Engineer: The target is the Rap1a/Tai family immunity protein from Rhizobium ruizarguesonis.

Target sequence: MRKIILATFLLSSGTVQSADGNFIYELCSAGNDNEIVAYIAGWVDKRGDDVINFNRAAEAPGAPNVQPMRFLKNAIGGNICFPANVNAQQLKDVLCQHLNNNPQYRHLSGATLIWDAFNKAWPCKKS

Starting minibinder: MSDEDFRDIARAAGDVVERVLSANPEELRIMARPTGMPPDADPAAIQREMAEFLRELLRFVIERGDPEVRREAERLLRRLERWMERNQ

Predicted starting complex, target first:
Amino acid sequence: MRKIILATFLLSSGTVQSADGNFIYELCSAGNDNEIVAYIAGWVDKRGDDVINFNRAAEAPGAPNVQPMRFLKNAIGGNICFPANVNAQQLKDVLCQHLNNNPQYRHLSGATLIWDAFNKAWPCKKS
Amino acid sequence: MSDEDFRDIARAAGDVVERVLSANPEELRIMARPTGMPPDADPAAIQREMAEFLRELLRFVIERGDPEVRREAERLLRRLERWMERNQ
Repeated sequence: MRKIILATFLLSSGTVQSADGNFIYELCSAGNDNEIVAYIAGWVDKRGDDVINFNRAAEAPGAPNVQPMRFLKNAIGGNICFPANVNAQQLKDVLCQHLNNNPQYRHLSGATLIWDAFNKAWPCKKS
Repeated sequence: MSDEDFRDIARAAGDVVERVLSANPEELRIMARPTGMPPDADPAAIQREMAEFLRELLRFVIERGDPEVRREAERLLRRLERWMERNQ
């Protein structure tokens, strides 16, 4: 029954959907840097693609209004302005510190917690 | 914009639809913090506003996408609209 249910809804990355802040925090505590860095790299790559695609949509003739597009771009991580020289170790340290400081949020999805950690660390200036 | 661009936009929009509709109240408040909404905004109102913005984006994709892209965007739009009817 479980295999059929998984096949009938969405073909999604199972590792992304199953990872929550508790799982990631265990990796932080164990010093398992390679897994955390890989998880963050996947998230950052996805975010980069989404930002490009939403920017294309916002710039197209007949595009939706600016405010709706800005709202959606924020949801995909478009209001995060990474420093030019940020590296994987720093990203991991920011995420792990965020999880350490916010045990009440560890039950939330890893994607939401990465978004929140990086958005707090490096918010883009309002234009 | 090419047909591939609209396909990529539709896929990204679909991922946001899934994230928005499956988010719990705490996640919705977190996602809304940098948007200028009140910090105690009703999660259902946040979710509805994001859904309405996604609907506008999907209509844009439907108008410009090739038949395959349009079919996928219409499917996502119907999912959003059914959700909005149930969650007023």

Analyst: Every structure and binding outcome here is computed, not measured.

Engineer: The first trial is p.Ile9His + p.Glu27Ile. Binder Ile9 rests against target Asn53 and Ala57, while binder Glu27 contacts target Leu108 and hydrogen-bonds to Ser109 and Thr112. Do the swaps reduce binding?

Analyst: Yes, predicted binding falls sharply, and no reliable complex emerges. Putting a polar ring into a packed site could be responsible, as could removing the glutamate's hydrogen bonding.

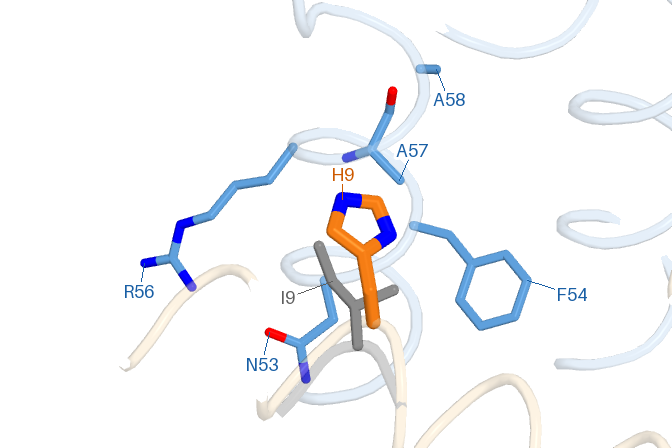
The p.Ile9His variant is overlaid on the earlier pose near target Asn53 and Ala57, with the old side chain gray, the new one orange and target residues blue. In every panel, a dashed line is a polar contact in that particular model; the discussion ignores those that don't recur across predictions.

Engineer: In p.Glu18Phe + p.Glu49Leu, binder Glu18 has no lasting target contact and Glu49 grazes target Phe71. Better, worse or tie?

Analyst: Much worse, by prediction. The leucine meets target Pro68, the phenylalanine finds no partner, and binder Phe53 loses target Phe71. Exposing greasy side chains in place of charges may be costly.

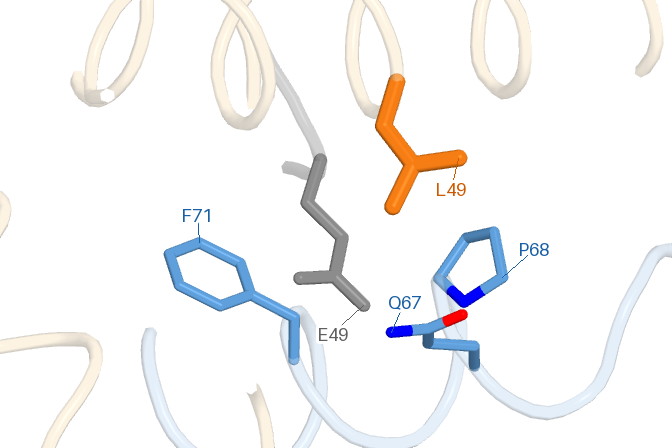
The p.Glu49Leu swap is shown near target Pro68 and Phe71.

Engineer: Binder Asp5 forms a salt bridge with target Arg56, and binder Ile30 lies against target Thr112, Trp115 and Asp116. How would p.Asp5Leu + p.Ile30Met fare?

Analyst: Likely far worse than the start. Leu5 touches target Asn53, Arg56 and Ala57 but cannot pair charges. Met30 trades target Thr112 and Trp115 for Tyr105 and Leu108, perhaps a poorer fit for this flexible chain.

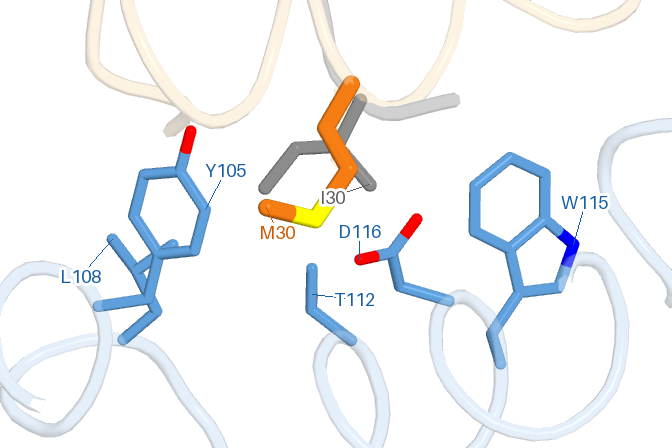
The p.Ile30Met swap is shown among target Tyr105, Leu108, Thr112, Trp115 and Asp116.

Engineer: Next is p.Ile9Asp + p.Arg64Lys. Binder Ile9 still sits on target Asn53 and Ala57, and binder Arg64 hydrogen-bonds to the backbone of target Pro61. Does binding weaken?

Analyst: Yes, the predicted loss is large, again without a trustworthy pose. Both polar replacements of Ile9 fit a need for a hydrophobic side chain, though neither comes alone.

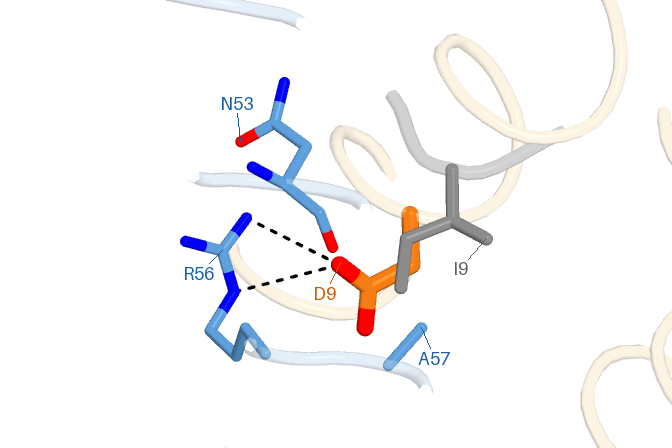
The p.Ile9Asp swap is shown near target Asn53, Arg56 and Ala57.

Engineer: Binder Arg19 hydrogen-bonds to the backbone of target Ala75, and binder Leu54 leans on target Leu72. How do you tag p.Arg19Gln + p.Leu54Val?

Analyst: Worse, as modelled. Both shorter side chains only brush their former partners, suggesting that reach matters at one or both sites.

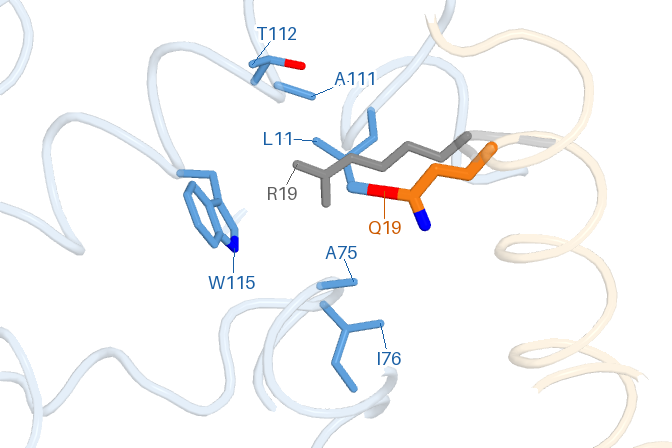
The p.Arg19Gln swap is shown near target Ala75, Ile76 and Trp115.

Engineer: Binder Arg33 bonds with target Tyr105 and Asp116 and lies near Lys120. Binder Pro34 contacts target Asn74 and Trp115. Where would p.Arg33Glu + p.Pro34Asn stand?

Analyst: Likely ahead of the start, so both swaps carry forward. Glu33 gives up the arginine's bonds but turns repulsion from target Lys120 into a salt bridge. Asn34 packs against target Trp115 and Asn119 and hydrogen-bonds to Asp116, which proline cannot do. Either could explain the gain.

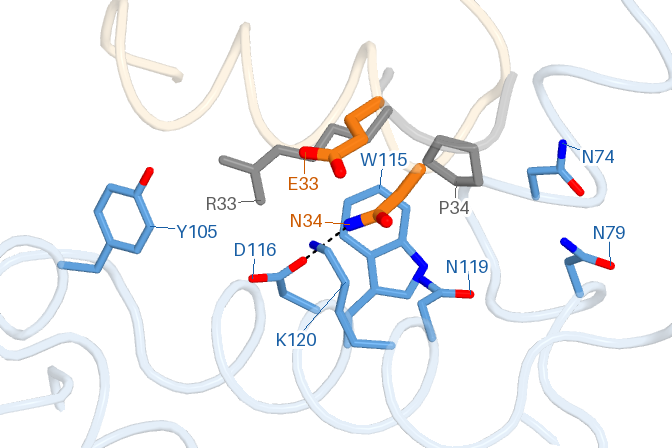
The p.Arg33Glu + p.Pro34Asn swaps are shown beside target Trp115, Asp116, Asn119 and Lys120.

Engineer: Binder Met1 now touches target Arg56, Ala57 and Ala60, and binder Glu33 pairs with target Lys120. Does p.Met1Leu + p.Glu33Leu reduce binding?

Analyst: Yes, it is predicted to fall below the best design so far. Leu1 loses target Ala57, and Leu33 has no consistent partner. Leaving target Lys120 unengaged plausibly contributes.

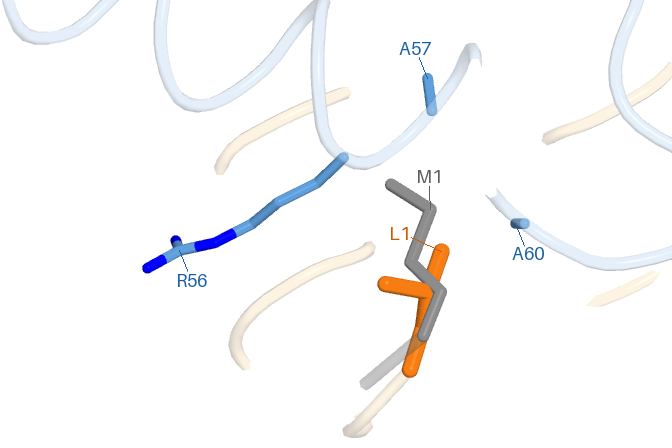
The p.Met1Leu swap is shown near target Arg56, Ala57 and Ala60.

Engineer: Take p.Arg19Tyr + p.Ile30Leu. Binder Arg19 bonds to target Ala75's backbone, and binder Ile30 now rests on target Tyr105 and Asp116. Which tag applies?

Analyst: Far worse in the prediction, and the binder shifts position. Leu30 keeps those neighbors, while Tyr19 makes no stable contact. Like glutamine, tyrosine misses the backbone bond, which may help anchor the first helix.

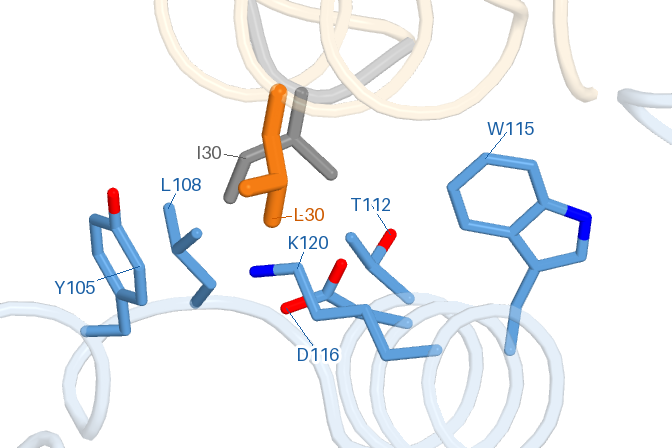
The p.Ile30Leu swap is shown near target Tyr105 and Asp116.

Engineer: Binder Glu26 touches target Leu108, and binder Asn34 meets target Trp115, Asp116 and Asn119. What would p.Glu26Asp + p.Asn34Pro do?

Analyst: It would likely bind far less well. Asp26 adds target Tyr105. Pro34 regains target Asn74 but loses Asn119 and the Asp116 hydrogen bond, and binder Thr35 loses target Phe71 and Asn74. Proline, which also strains helices, is the likelier cause.

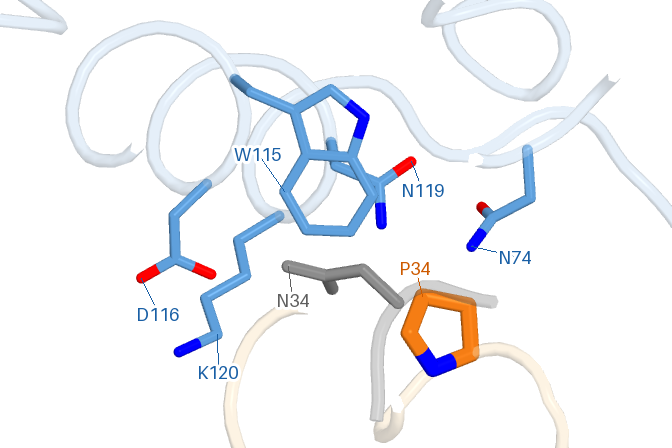
The p.Asn34Pro swap is shown among target Asn74, Trp115, Asp116 and Asn119.

Engineer: Binder Asp5 pairs with target Arg56, and binder Phe60 covers the target loop at Gly62, Ala63 and Pro64. Does p.Asp5Thr + p.Phe60Ser cost binding?

Analyst: No, predicted binding holds, though the swaps are not kept. Thr5 meets target Asn53 and Ala57, and Ser60 retains only Pro64. Neither that salt bridge nor the ring seems essential, which casts more suspicion on the earlier Met30.

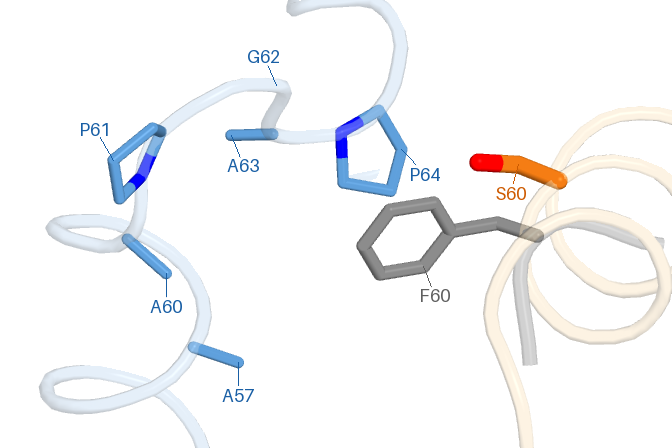
The p.Phe60Ser swap is shown beside target Gly62, Ala63 and Pro64.

Engineer: Now p.Ala12Leu + p.Glu26Asp. Binder Ala12 scarcely reaches target Asp50 and Ile76, and binder Glu26 touches target Leu108. Better, worse or tie?

Analyst: Better, by prediction, and this becomes the best design so far. Leu12 reaches target Asp50, Phe54, Leu72 and Ile76, apparently filling a largely hydrophobic hollow. Asp26 contacts target Tyr105 and Leu108 and hydrogen-bonds to His107. Binder Met1 also settles against target Pro61, Gly62 and Ala63.

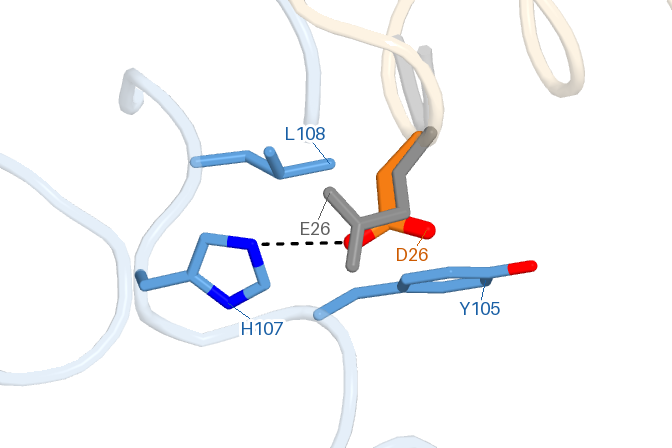
The p.Glu26Asp swap is shown near target Tyr105, His107 and Leu108.

Engineer: Binder Phe53 lies on target Gln67, Pro68 and Phe71, and binder Phe60 on target Pro64. How would p.Phe53Val + p.Phe60Leu compare?

Analyst: Likely on par, so the best design so far stays. Val53 keeps the same partners, while Leu60 just skims target Val66. Neither site appears to require an aromatic ring.

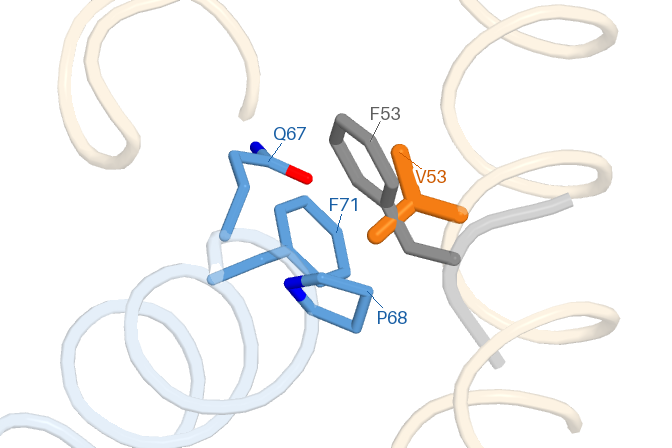
The p.Phe53Val swap is shown beside target Gln67, Pro68 and Phe71.

Engineer: Binder Asn24 lightly touches target His107 and Leu108, and binder Met31 presses on target Trp115. Does p.Asn24Leu + p.Met31Gln reduce binding?

Analyst: Yes, predicted binding drops steeply. Leu24 holds no contact, and Gln31 still meets target Trp115, so the contacts explain little. An amide may suit that ring less than methionine does, or the binder's loop may need asparagine.

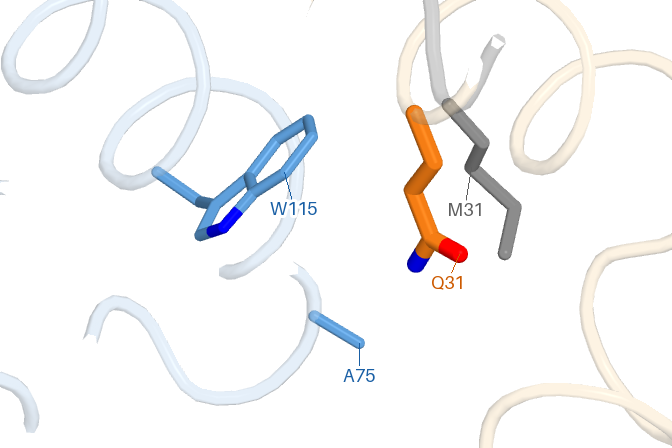
The p.Met31Gln swap is shown near target Ala75 and Trp115.

Engineer: Binder Ala13 grazes target Leu72, and binder Met50 rests on target Phe71. What tag does p.Ala13Lys + p.Met50Phe get?

Analyst: Much worse, as computed. Both keep their contacts, but binder Met1 loses its hold on target Pro61, Gly62 and Ala63. The extra bulk might disturb how the helices sit, though the cause is unclear.

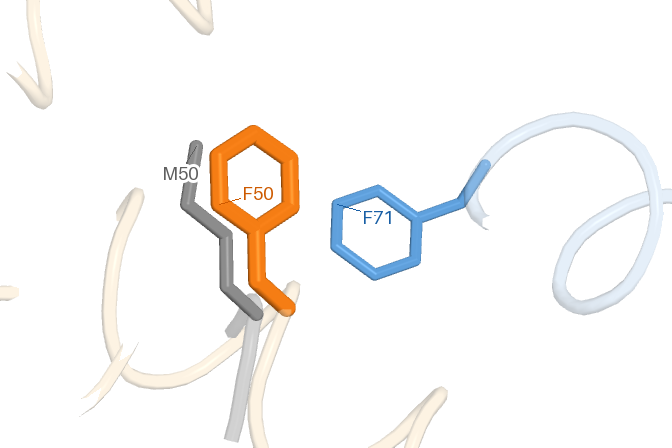
The p.Met50Phe swap is shown beside target Phe71.

Engineer: Binder Ile30 contacts target Tyr105, Thr112 and Asp116, and binder Glu33 pairs with target Lys120. How would the binder fare with p.Ile30Val + p.Glu33Tyr?

Analyst: Probably about the same, and neither swap is kept. Val30 meets target Leu108, Thr112 and Asp116. It branches next to the backbone like isoleucine, a shape methionine and leucine lack. Tyr33 lies against target Lys120, so packing may substitute for the salt bridge.

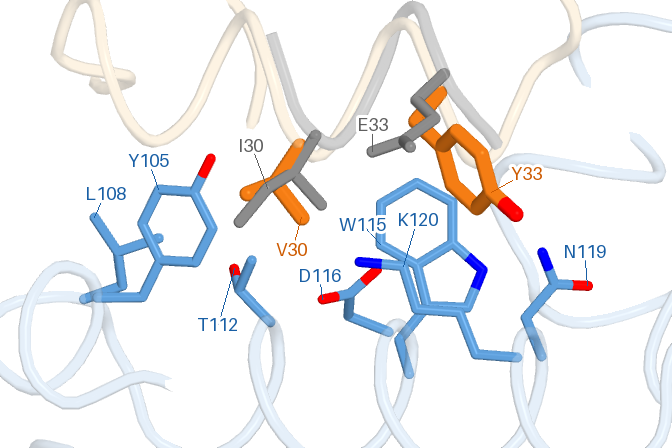
The p.Ile30Val + p.Glu33Tyr swaps are shown near target Leu108, Thr112, Asp116 and Lys120.

Engineer: Binder Leu54 now touches target Phe71, and binder Phe60 touches target Pro64. Does p.Leu54Trp + p.Phe60Leu weaken binding?

Analyst: Yes, greatly, according to the prediction. Trp54 contacts target Phe71 and Leu72, and Leu60 keeps Pro64. Since Leu60 appeared in a tie, tryptophan is the main suspect, perhaps too bulky here.

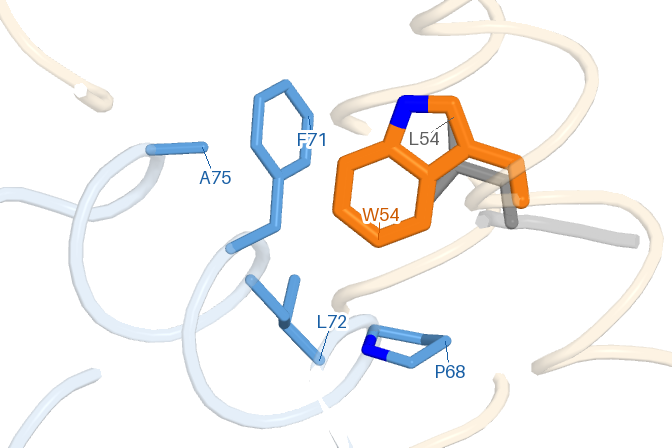
The p.Leu54Trp swap is shown near target Phe71 and Leu72.

Engineer: Binder Leu57 nestles against target Pro68, Met69 and Leu72, with binder Phe60 still on target Pro64. Better, worse or tie for p.Leu57Gly + p.Phe60Asn?

Analyst: Far worse, as modelled. Asn60 retains target Pro64, but Gly57 hardly reaches Pro68. Glycine probably leaves a gap over this hydrophobic patch and loosens the binder's helix.

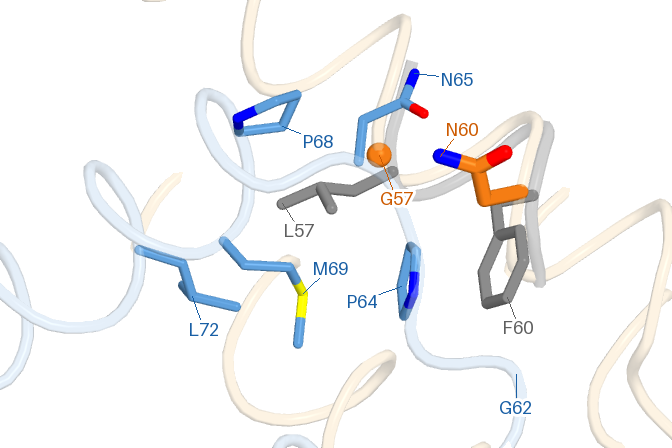
The p.Leu57Gly + p.Phe60Asn swaps are shown near target Pro64, Pro68, Met69 and Leu72.

Engineer: Binder Leu12 contacts target Asp50, Phe54, Leu72 and Ile76, and binder Asp26 meets target Tyr105, His107 and Leu108. Where would p.Leu12Ile + p.Asp26Glu land?

Analyst: Likely level with the best design so far, which stays. Ile12 keeps the same neighbors, and Glu26 loses target Tyr105 but still bonds to His107. This suggests the earlier gain came mostly from enlarging binder Ala12.

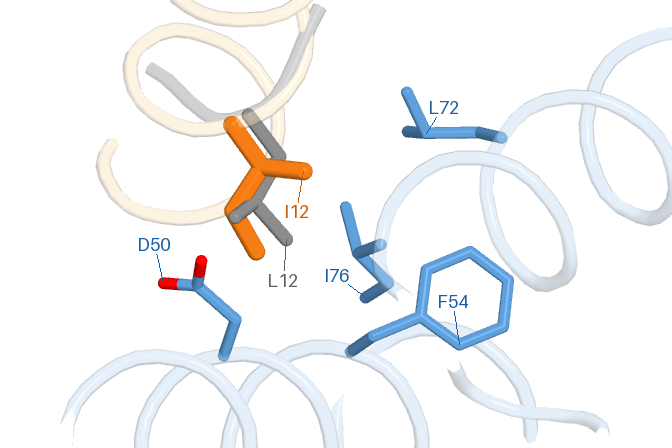
The p.Leu12Ile swap is shown among target Asp50, Phe54, Leu72 and Ile76.

Engineer: Binder Asp15 pairs with target Lys46 and lies near Asp50, while binder Glu56 touches target Pro68. Does p.Asp15Ile + p.Glu56Asp reduce binding?

Analyst: No, predicted binding is about unchanged, and the swaps are not adopted. Ile15 only skims target Lys46, and Asp56 only skims Pro68. Relief from target Asp50's repulsion may offset the lost salt bridge.

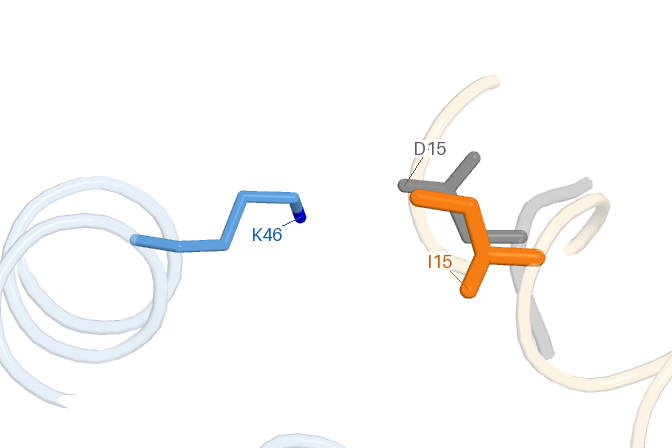
The p.Asp15Ile swap is shown beside target Lys46.

Engineer: Which design is best overall?

Analyst: The one carrying p.Ala12Leu + p.Glu26Asp + p.Arg33Glu + p.Pro34Asn. It is predicted to bind far better than the start, with a confidently modelled interface.

Final sequence: MSDEDFRDIARLAGDVVERVLSANPDELRIMAENTGMPPDADPAAIQREMAEFLRELLRFVIERGDPEVRREAERLLRRLERWMERNQ

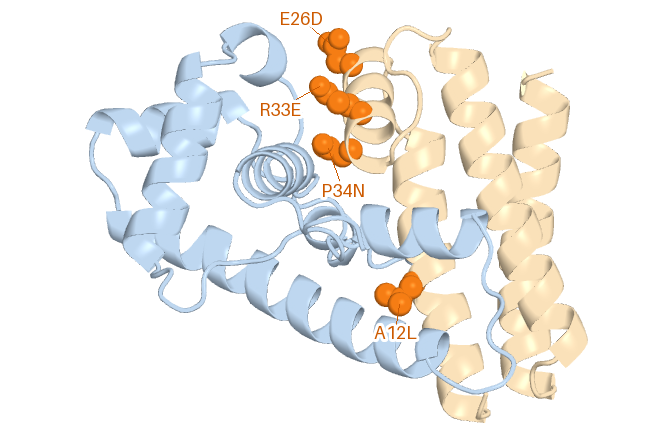
The final complex shows the target in pale blue, the binder in pale orange and the changed side chains as orange spheres.

Engineer: What does this target want from a binder?

Analyst: With swaps always paired, individual roles are inferred. The predictions favor hydrophobic cover over target Phe54, Met69, Leu72 and Ile76, supplied by binder Ile9, Leu57 and leucine or isoleucine at 12. Target Phe71 appears suited to binder Met50 and Leu54, and target Trp115 to binder Met31, with isoleucine or valine at binder position 30.

Around that packing, they favor binder Arg19 reaching target Ala75's backbone, either acid at binder 26 for target His107, binder Asn34 bonding to target Asp116, and glutamate or tyrosine at binder 33 facing target Lys120. Binder positions 5, 15, 53, 56 and 60 look more forgiving.

On the binder, they argue against polar residues at 9, proline at 34, glycine at 57, extra bulk at 13, 50 or 54, and greasy replacements for the glutamates at 18 and 49.